# Mutations in an antibody Fv modelled against a glyoxalase

The most distinctive residue of the site was an aspartate in a helix of the target, a glyoxalase from Pseudomonadota. Flanked by glutamates, it formed the middle of an acidic patch facing the starting antibody Fv. All structures and effects on binding described here were a model's predictions, presumably reasonable guesses, and none was measured.

Target sequence: MDKMHHIAIEVKAIDEAINWYKKNTKCKVSYQDNTWAMIQYENISLALVLPGMHPPHIAFEKNNAEDYGELIPHRDGTASVYIKDPANNAVEILKKNFSNK

Starting design: VH: EVQLQESGPSLVKPSQTLSLTCSVTGDGGRRYKISWIRKFPGNKLEYMGYINVDGQTYYHPSLKSRISITRDTSKNQYYLQLNSVTTEDTATYYCARSQRGYWGQGTSVTVSS VL: DIVLTQSPATLSVTPGDSVSLSCRASQSVGIFLHWYQQKSHESPRLLIKYASQSLSGIPSRFSGSGSGTDFTLSINSVETEDFGMYFCQQTYQKPFTFGGGTKLEIK

Here is the predicted structure of the unmutated complex.
Amino acid sequence: MDKMHHIAIEVKAIDEAINWYKKNTKCKVSYQDNTWAMIQYENISLALVLPGMHPPHIAFEKNNAEDYGELIPHRDGTASVYIKDPANNAVEILKKNFSNK
Amino acid sequence: EVQLQESGPSLVKPSQTLSLTCSVTGDGGRRYKISWIRKFPGNKLEYMGYINVDGQTYYHPSLKSRISITRDTSKNQYYLQLNSVTTEDTATYYCARSQRGYWGQGTSVTVSS
Amino acid sequence: DIVLTQSPATLSVTPGDSVSLSCRASQSVGIFLHWYQQKSHESPRLLIKYASQSLSGIPSRFSGSGSGTDFTLSINSVETEDFGMYFCQQTYQKPFTFGGGTKLEIK
Repeated sequence: MDKMHHIAIEVKAIDEAINWYKKNTKCKVSYQDNTWAMIQYENISLALVLPGMHPPHIAFEKNNAEDYGELIPHRDGTASVYIKDPANNAVEILKKNFSNK
Repeated sequence: EVQLQESGPSLVKPSQTLSLTCSVTGDGGRRYKISWIRKFPGNKLEYMGYINVDGQTYYHPSLKSRISITRDTSKNQYYLQLNSVTTEDTATYYCARSQRGYWGQGTSVTVSS
Repeated sequence: DIVLTQSPATLSVTPGDSVSLSCRASQSVGIFLHWYQQKSHESPRLLIKYASQSLSGIPSRFSGSGSGTDFTLSINSVETEDFGMYFCQQTYQKPFTFGGGTKLEIK
């Protein structure tokens, strides 16, 4: 079974969205700046992104992420690729572990 | 178990279009990122481009005006087209799942009058 | 473009020797540096990915090290089947590039 890492949704303004989710759900804000935020829940994280900055997407952790496309390296040592499903939804395939095969 | 096999002409005249096919077998699945790489005389390798699992492509800037990478997922085949070839395009051409280390055996193409 | 410089161009050794092959990048590529072997009349074979990760089925005598700009492929106790060309490749920044190769040959 694959692990879902996070869901990213598009919001109009980061501060307003954070306030709404904190008021209506029990969560912990793990990161926030003016362009995006990450909210933690018991079983998954929710990313908030602005229009035009990053597409809304779902993210899966997979050690074979390279099979899906060319990975874009991230500063934290992970890398991922964005692909599209048949309905044109963005799906991030994230590789977190580069230490074994 | 997974096998890639390049096919196409071994001799192409200058100004013509080079067309190669990569056939993928033995994987039970589909939807791979496939890369095309060529090796020139003198052991110089050039990464030509790729096609991702969702069909998005990338082409080396020096080839962008004359290269096309496509696929037919029903046949599990991937295609390279290189227009307006010159003798400088003489090379061995490979298709690969490069991050998995699966390369085809290569096909040698000579561009000559 | 990121230029990968491999040295030496040719390395002549006797089976049983241990060797190191160098790949230097013109700018940092992090760990996105990979090593290939190509024997005569064969296609390239991926030995090491992400600087140091061996692929399954690769003999333990092959190992990779380095990050950033300086990378090394080490072969401990070279065997006769190891002779051939060795290439490094970076996949950090497009266009992806290969080094010029090191020829490992029998002395």

Numbering ran sequentially along each chain. Binder residues carry the prefix VH or VL, and unprefixed residues belong to the target. The heavy-chain loops covered the aspartate, D67, along with E66, E70 and the nearby I83, while the light chain lay against P73 and F98. Each design was made from the running best, initially the starting design, and compared with it.

## VH D54Q

VH D54, in CDR-H2, rested against I83 and hydrogen-bonded to the backbone of K84. With glutamine there, the design was predicted to bind worse. No reliable pose emerged, so the cause was uncertain, but the longer amide may have fitted that backbone contact poorly.

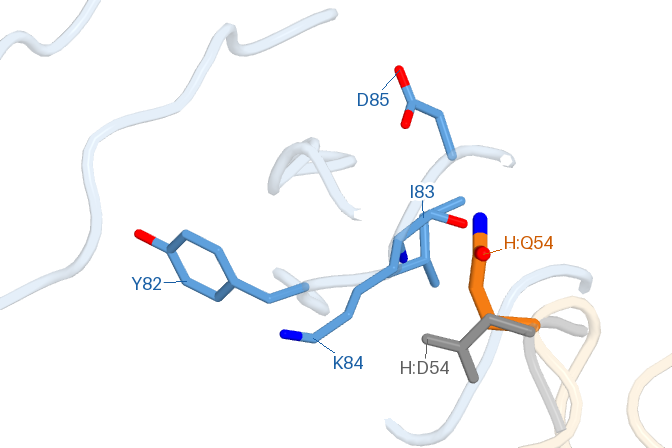
VH D54Q laid onto the earlier pose near I83 and K84, with the old side chain gray, the new one orange and target residues blue. Throughout, dashed lines are the polar contacts of just the one model drawn; a bond that most other predictions lack is treated as absent in the text.

## VH Q99R + R100G

In CDR-H3, VH Q99 touched E66 and hydrogen-bonded to E70, while VH R100 formed a salt bridge with D67. Predicted binding was reduced, and the model could not place the Fv with confidence. Glycine removed a charged partner of D67 and may have loosened the loop, although the effects of the two mutations could not be separated.

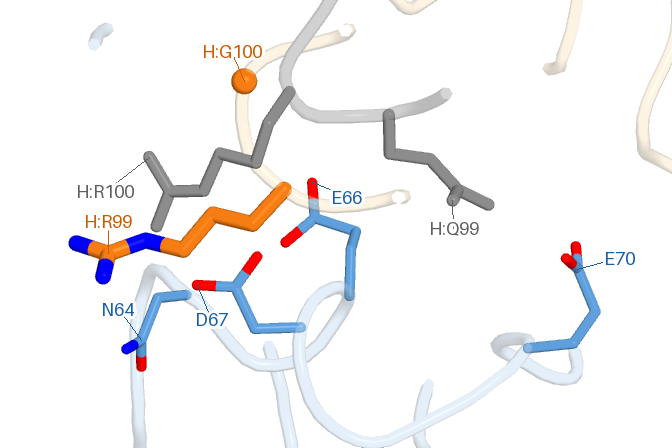
VH Q99R + R100G laid onto the earlier pose beside E66, D67 and E70.

## VH N52L + V53R

VH N52 lay against G69 and hydrogen-bonded to the backbone of E70. VH V53 paired its backbone with that of Y68 and nestled against Y68 and I83. The variant came out behind in the prediction, with its placement unresolved. Leucine lacked a hydrogen-bonding side chain, and arginine brought bulk and charge to a nonpolar contact; either could have been responsible.

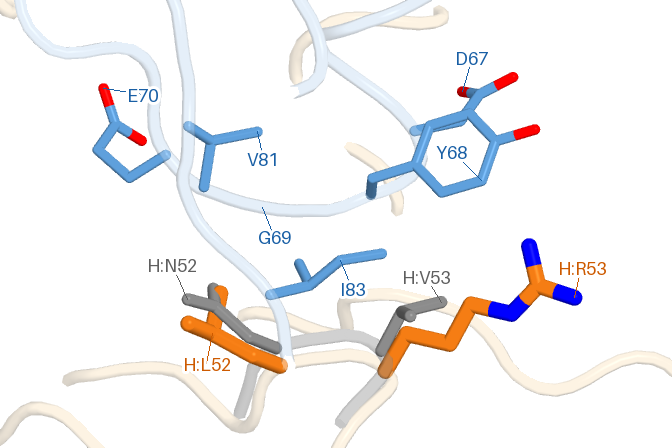
VH N52L + V53R laid onto the earlier pose near Y68, G69, E70 and I83.

## VH N52D

Here the asparagine bonded to the E70 backbone was replaced on its own, by aspartate. The predicted effect was negative, and no dependable complex was obtained. Since the two side chains are almost the same shape, chemistry was the likelier cause: aspartate could not donate a hydrogen bond and put negative charge beside an acidic patch.

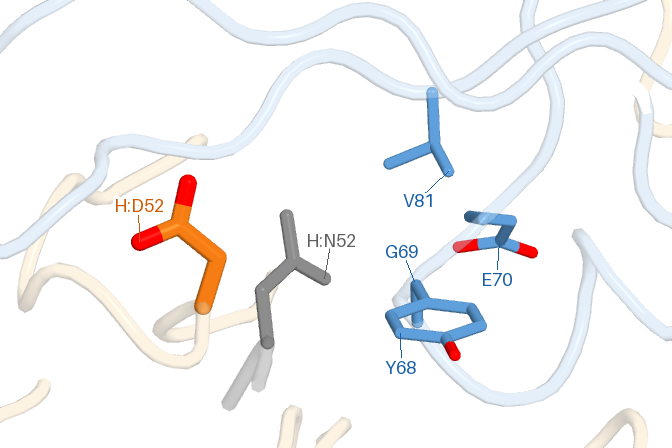
VH N52D with Y68, G69 and E70.

## VH N52D + D54E

This design altered both CDR-H2 residues that bonded to the target's backbone at E70 and K84. It was expected to be a weaker binder, and its pose was uncertain. VH N52D had been unfavorable alone, so little could be inferred about the glutamate beyond its failure to compensate.

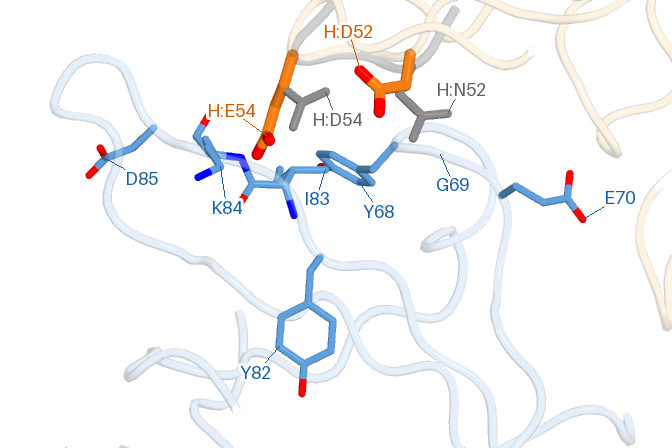
VH N52D + D54E laid onto the earlier pose near G69, E70, I83 and K84.

## VH R97Y + VL F96R

VH R97 formed a salt bridge with D67, and VL F96, in CDR-L3, leaned on E70. Predicted binding was essentially unchanged, and the starting design remained the running best. VH Y97 touched and hydrogen-bonded to D67, while VL R96 formed a salt bridge with E70. One ion pair had thus been traded for another, and nearby backbone hydrogen bonds had rearranged, so gains and losses plausibly cancelled.

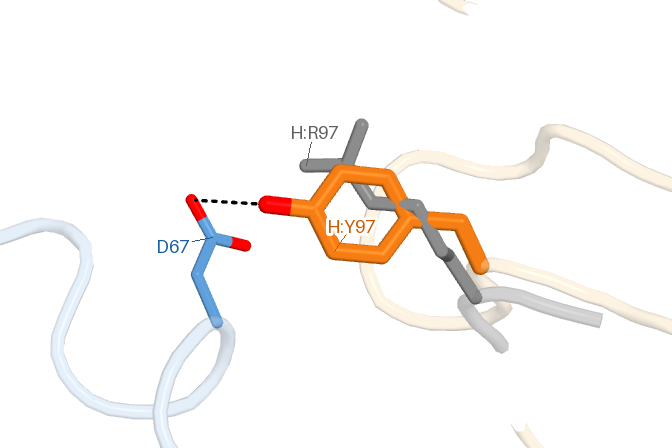
VH R97Y with D67.

## VL I31R + F32E

Both CDR-L1 residues contacted F98, and VL F32 also covered P73 and A79. The prediction put this variant behind and left its position in doubt. Charged groups probably suited this nonpolar surface poorly, since covering it would have cost them their surrounding water.

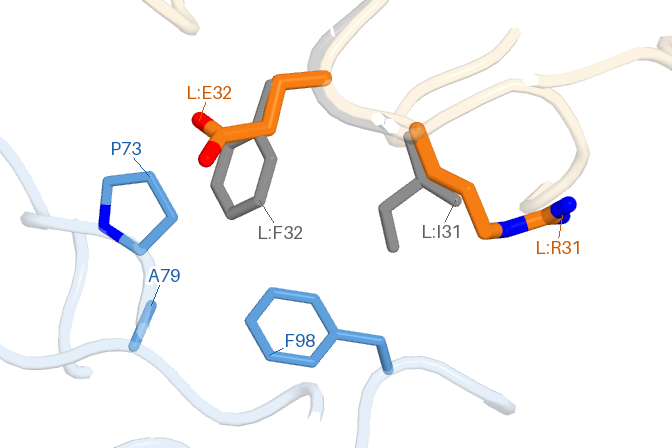
VL I31R + F32E laid onto the earlier pose against P73, A79 and F98.

## VL F32L + Y50D

VL F32 lay over P73, A79 and F98, while VL Y50, in CDR-L2, rested on F98 and hydrogen-bonded to E66. The design was predicted to bind worse and had no convincing pose. Leucine at least preserved hydrophobicity, making the aspartate the more suspect mutation: it removed a ring from F98 and brought like charge toward E66.

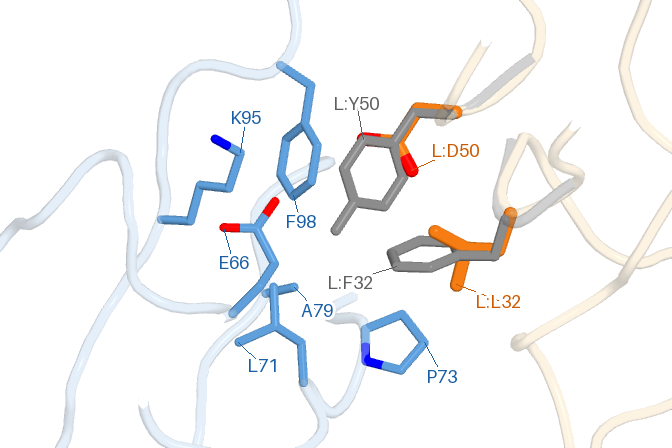
VL F32L + Y50D laid onto the earlier pose near E66, P73, A79 and F98.

## VH Q56V + VL Y50D

VH Q56 only grazed Y82, whereas VL Y50 engaged both E66 and F98. Predicted binding was reduced, with no settled arrangement of the complex. The recurrence of VL Y50D with a different partner strengthened the suspicion against it without isolating its effect.

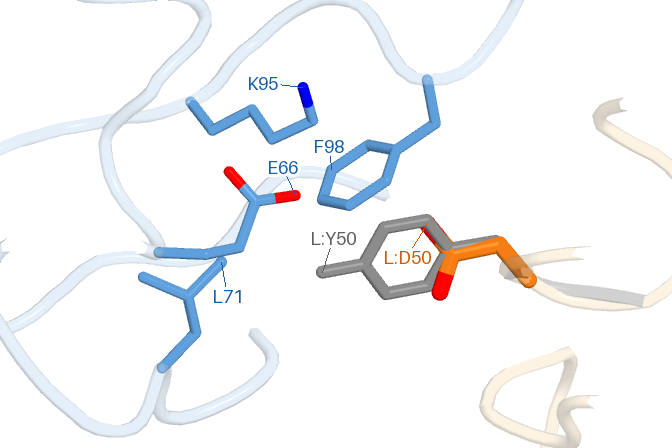
VL Y50D laid onto the earlier pose near E66 and F98.

## VH Y50L + VL Y50W

Each chain had a tyrosine exchanged: VH Y50 lay against E70, and VL Y50 spanned E66 and F98. The predicted effect was negative, and the binding mode could not be established. Tryptophan kept an aromatic surface but was larger and lacked the hydroxyl; the loss of the heavy-chain ring could equally have mattered.

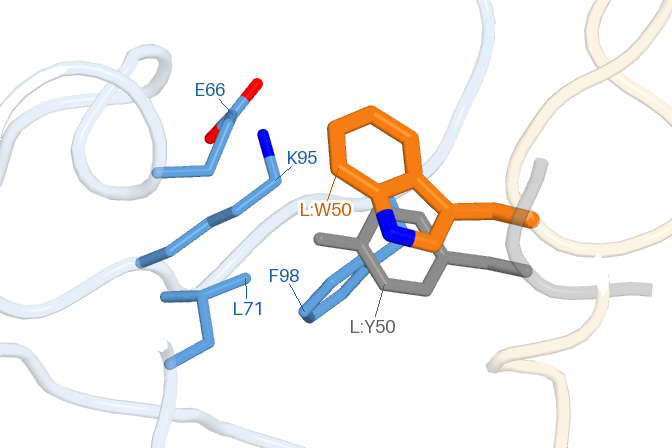
VL Y50W with E66, L71, K95 and F98.

## VH V53R + VL I31W

VH V53 sat against Y68 and I83, and VL I31 against F98. Enlarging both gave what was expected to be a weaker binder, without a trustworthy pose. Crowding at either contact was plausible, and both designs containing VH V53R had now fared poorly.

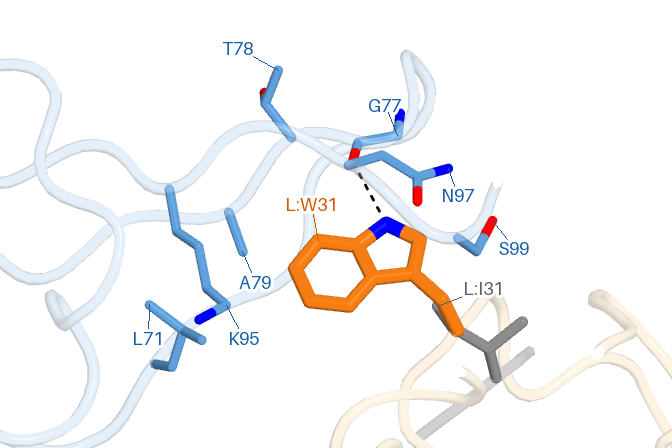
VL I31W with L71, A79, K95 and S99.

## VL F32M

The phenylalanine covering P73, A79 and F98 was changed to methionine. Predicted binding was improved, and this design became the running best. VL M32 kept P73 and F98 but no longer reached A79. Elsewhere, VH Y32 met D67, VH Y50 hydrogen-bonded to E70 and VH D54 touched K84, while VH K33 and VH N52 lost their bonds to E70. A flexible nonpolar side chain may have let the Fv settle more comfortably, although this mixed exchange of contacts did not clearly explain the gain.

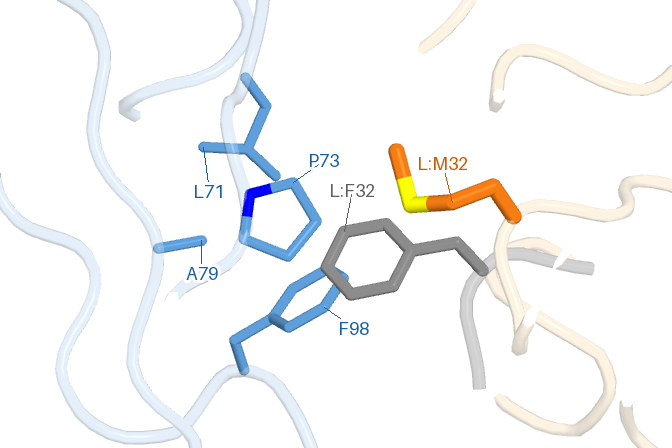
VL F32M with L71, P73, A79 and F98.

## VH D54I + R100K

VH D54 contacted I83 and K84, including the K84 backbone, and VH R100 was paired with D67. The design came out ahead in the prediction, and both mutations joined VL F32M in the running best.

The pose shifted. VH I54 now lay against Y68, and VH K100 formed a salt bridge with E66, despite the like charge of K95 nearby. VH K33 came against D67 and hydrogen-bonded to the backbone of G69, while VH Y50 lost its bond to E70. A hydrophobic contact on the tyrosine and a new acidic partner for CDR-H3 could both have helped. The aspartate's bond to K84 was evidently dispensable in this arrangement.

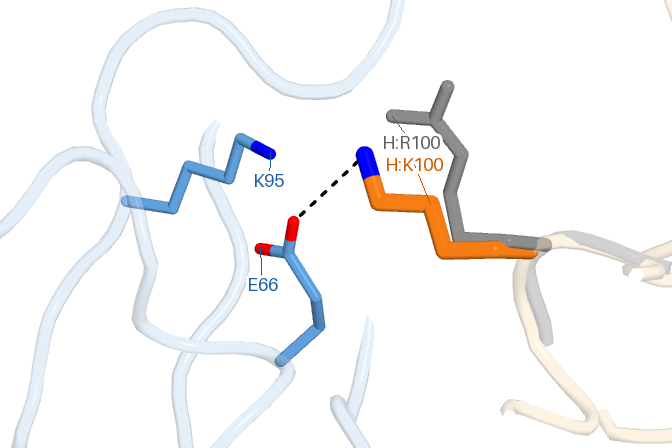
VH R100K with E66 and K95, the old binder laid onto the new pose.

## VH R31I + V53I

VH R31, in CDR-H1, scarcely reached D67. In the shifted pose, VH V53 paired its backbone with that of D67 and touched D67 and Y68. The predicted effect was about neutral, and neither mutation was kept. VH I31 made no lasting contact, VH I53 reproduced the valine's interactions, and VH K33 lost its bond to G69. The arginine had apparently contributed little, and the extra carbon of VH I53 found no new partner.

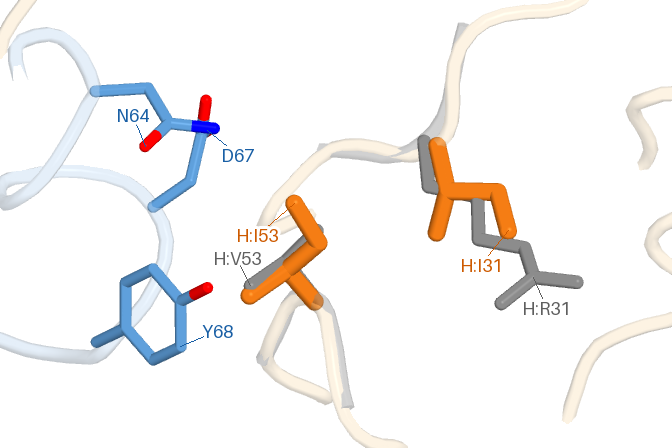
VH R31I + V53I with N64, D67 and Y68.

## VH K33M + Q99R

VH K33 lay against D67 and G69, bonding to D67 through its own backbone and to the G69 backbone through its side chain. VH Q99 by now only brushed E66 and G69 to L71. The variant was predicted to bind better and replaced the running best.

VH M33 kept the packing and the bond to D67, giving up the one to G69, and VL Y50 lost a hydrogen bond to the L71 backbone. VH R99 formed a salt bridge with E70. Positive charge had in effect moved from a residue without an ionic partner to one with a partner, a plausible source of the gain. VH Q99R had fared differently alongside VH R100G, so its value probably depended on the pose or its neighbors.

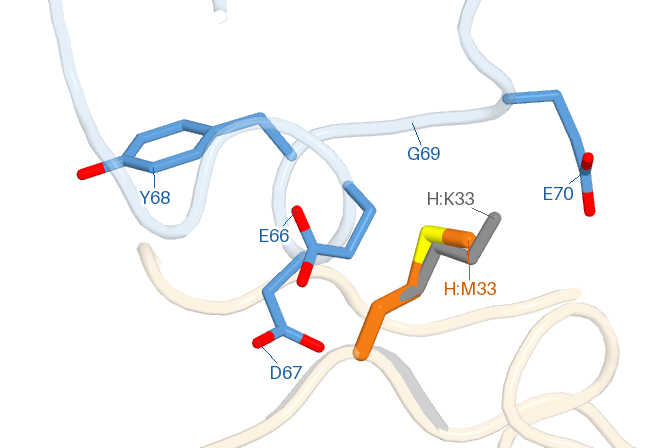
VH K33M with D67, Y68, G69 and E70.

## VL Y50L + T91I

VL Y50 now covered P73 and F98, and VL T91, in CDR-L3, touched E70. Predicted binding was sharply reduced, and the running best stood. VL L50 retained F98 but lost P73, while VL I91 still touched E70, now without a hydroxyl. Although CDR-H3 gained contacts with E66, D67 lost its salt bridges to VH R30 and VH R97 and its contact with VH Y32. These light-chain mutations may therefore have disturbed the seating of the whole Fv.

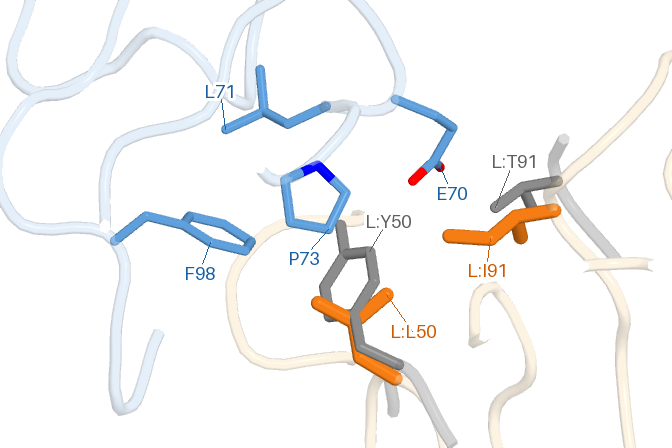
VL Y50L + T91I with E70, L71, P73 and F98.

## The best design and the preferences of the site

The best design overall carried VH K33M + D54I + Q99R + R100K and VL F32M. It was predicted to bind far better than the starting design, with moderate confidence in the modelled interface.

Final design: VH: EVQLQESGPSLVKPSQTLSLTCSVTGDGGRRYMISWIRKFPGNKLEYMGYINVIGQTYYHPSLKSRISITRDTSKNQYYLQLNSVTTEDTATYYCARSRKGYWGQGTSVTVSS VL: DIVLTQSPATLSVTPGDSVSLSCRASQSVGIMLHWYQQKSHESPRLLIKYASQSLSGIPSRFSGSGSGTDFTLSINSVETEDFGMYFCQQTYQKPFTFGGGTKLEIK

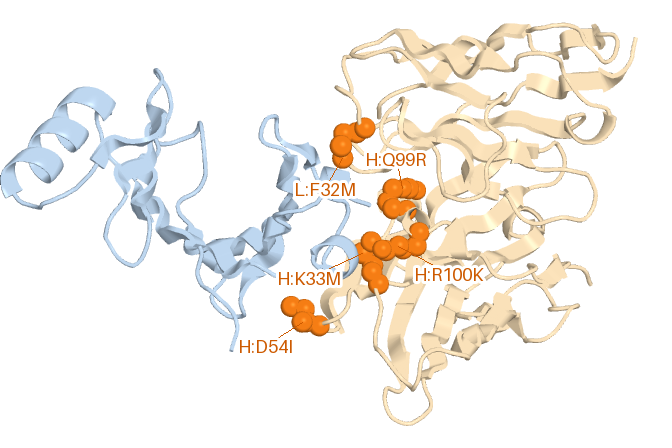
The final complex, with the target pale blue, the binder pale orange and side chains differing from the start as orange spheres.

The predictions favored a positive partner for each residue of the acidic patch: VH R30 and VH R97 for D67, VH K100 for E66, and VH R99 for E70. Beside these, they favored nonpolar packing, with VH M33 on D67 and G69, and VH V53 and VH I54 on Y68. Valine and isoleucine served about equally at VH 53, whose backbone bonded to D67, and the neutral amide of VH N52 bonded to the Y68 backbone. On the light chain, the preferred residues were a flexible methionine at VL 32, along L71 to P73, and tyrosine at VL 50, over P73 and F98.

The clearest thing to avoid was negative charge at VH 52. On evidence from paired mutations only, the predictions also disfavored arginine at VH 53, glycine at VH 100, charged residues at VL 31 and VL 32, and every tested replacement of VL Y50.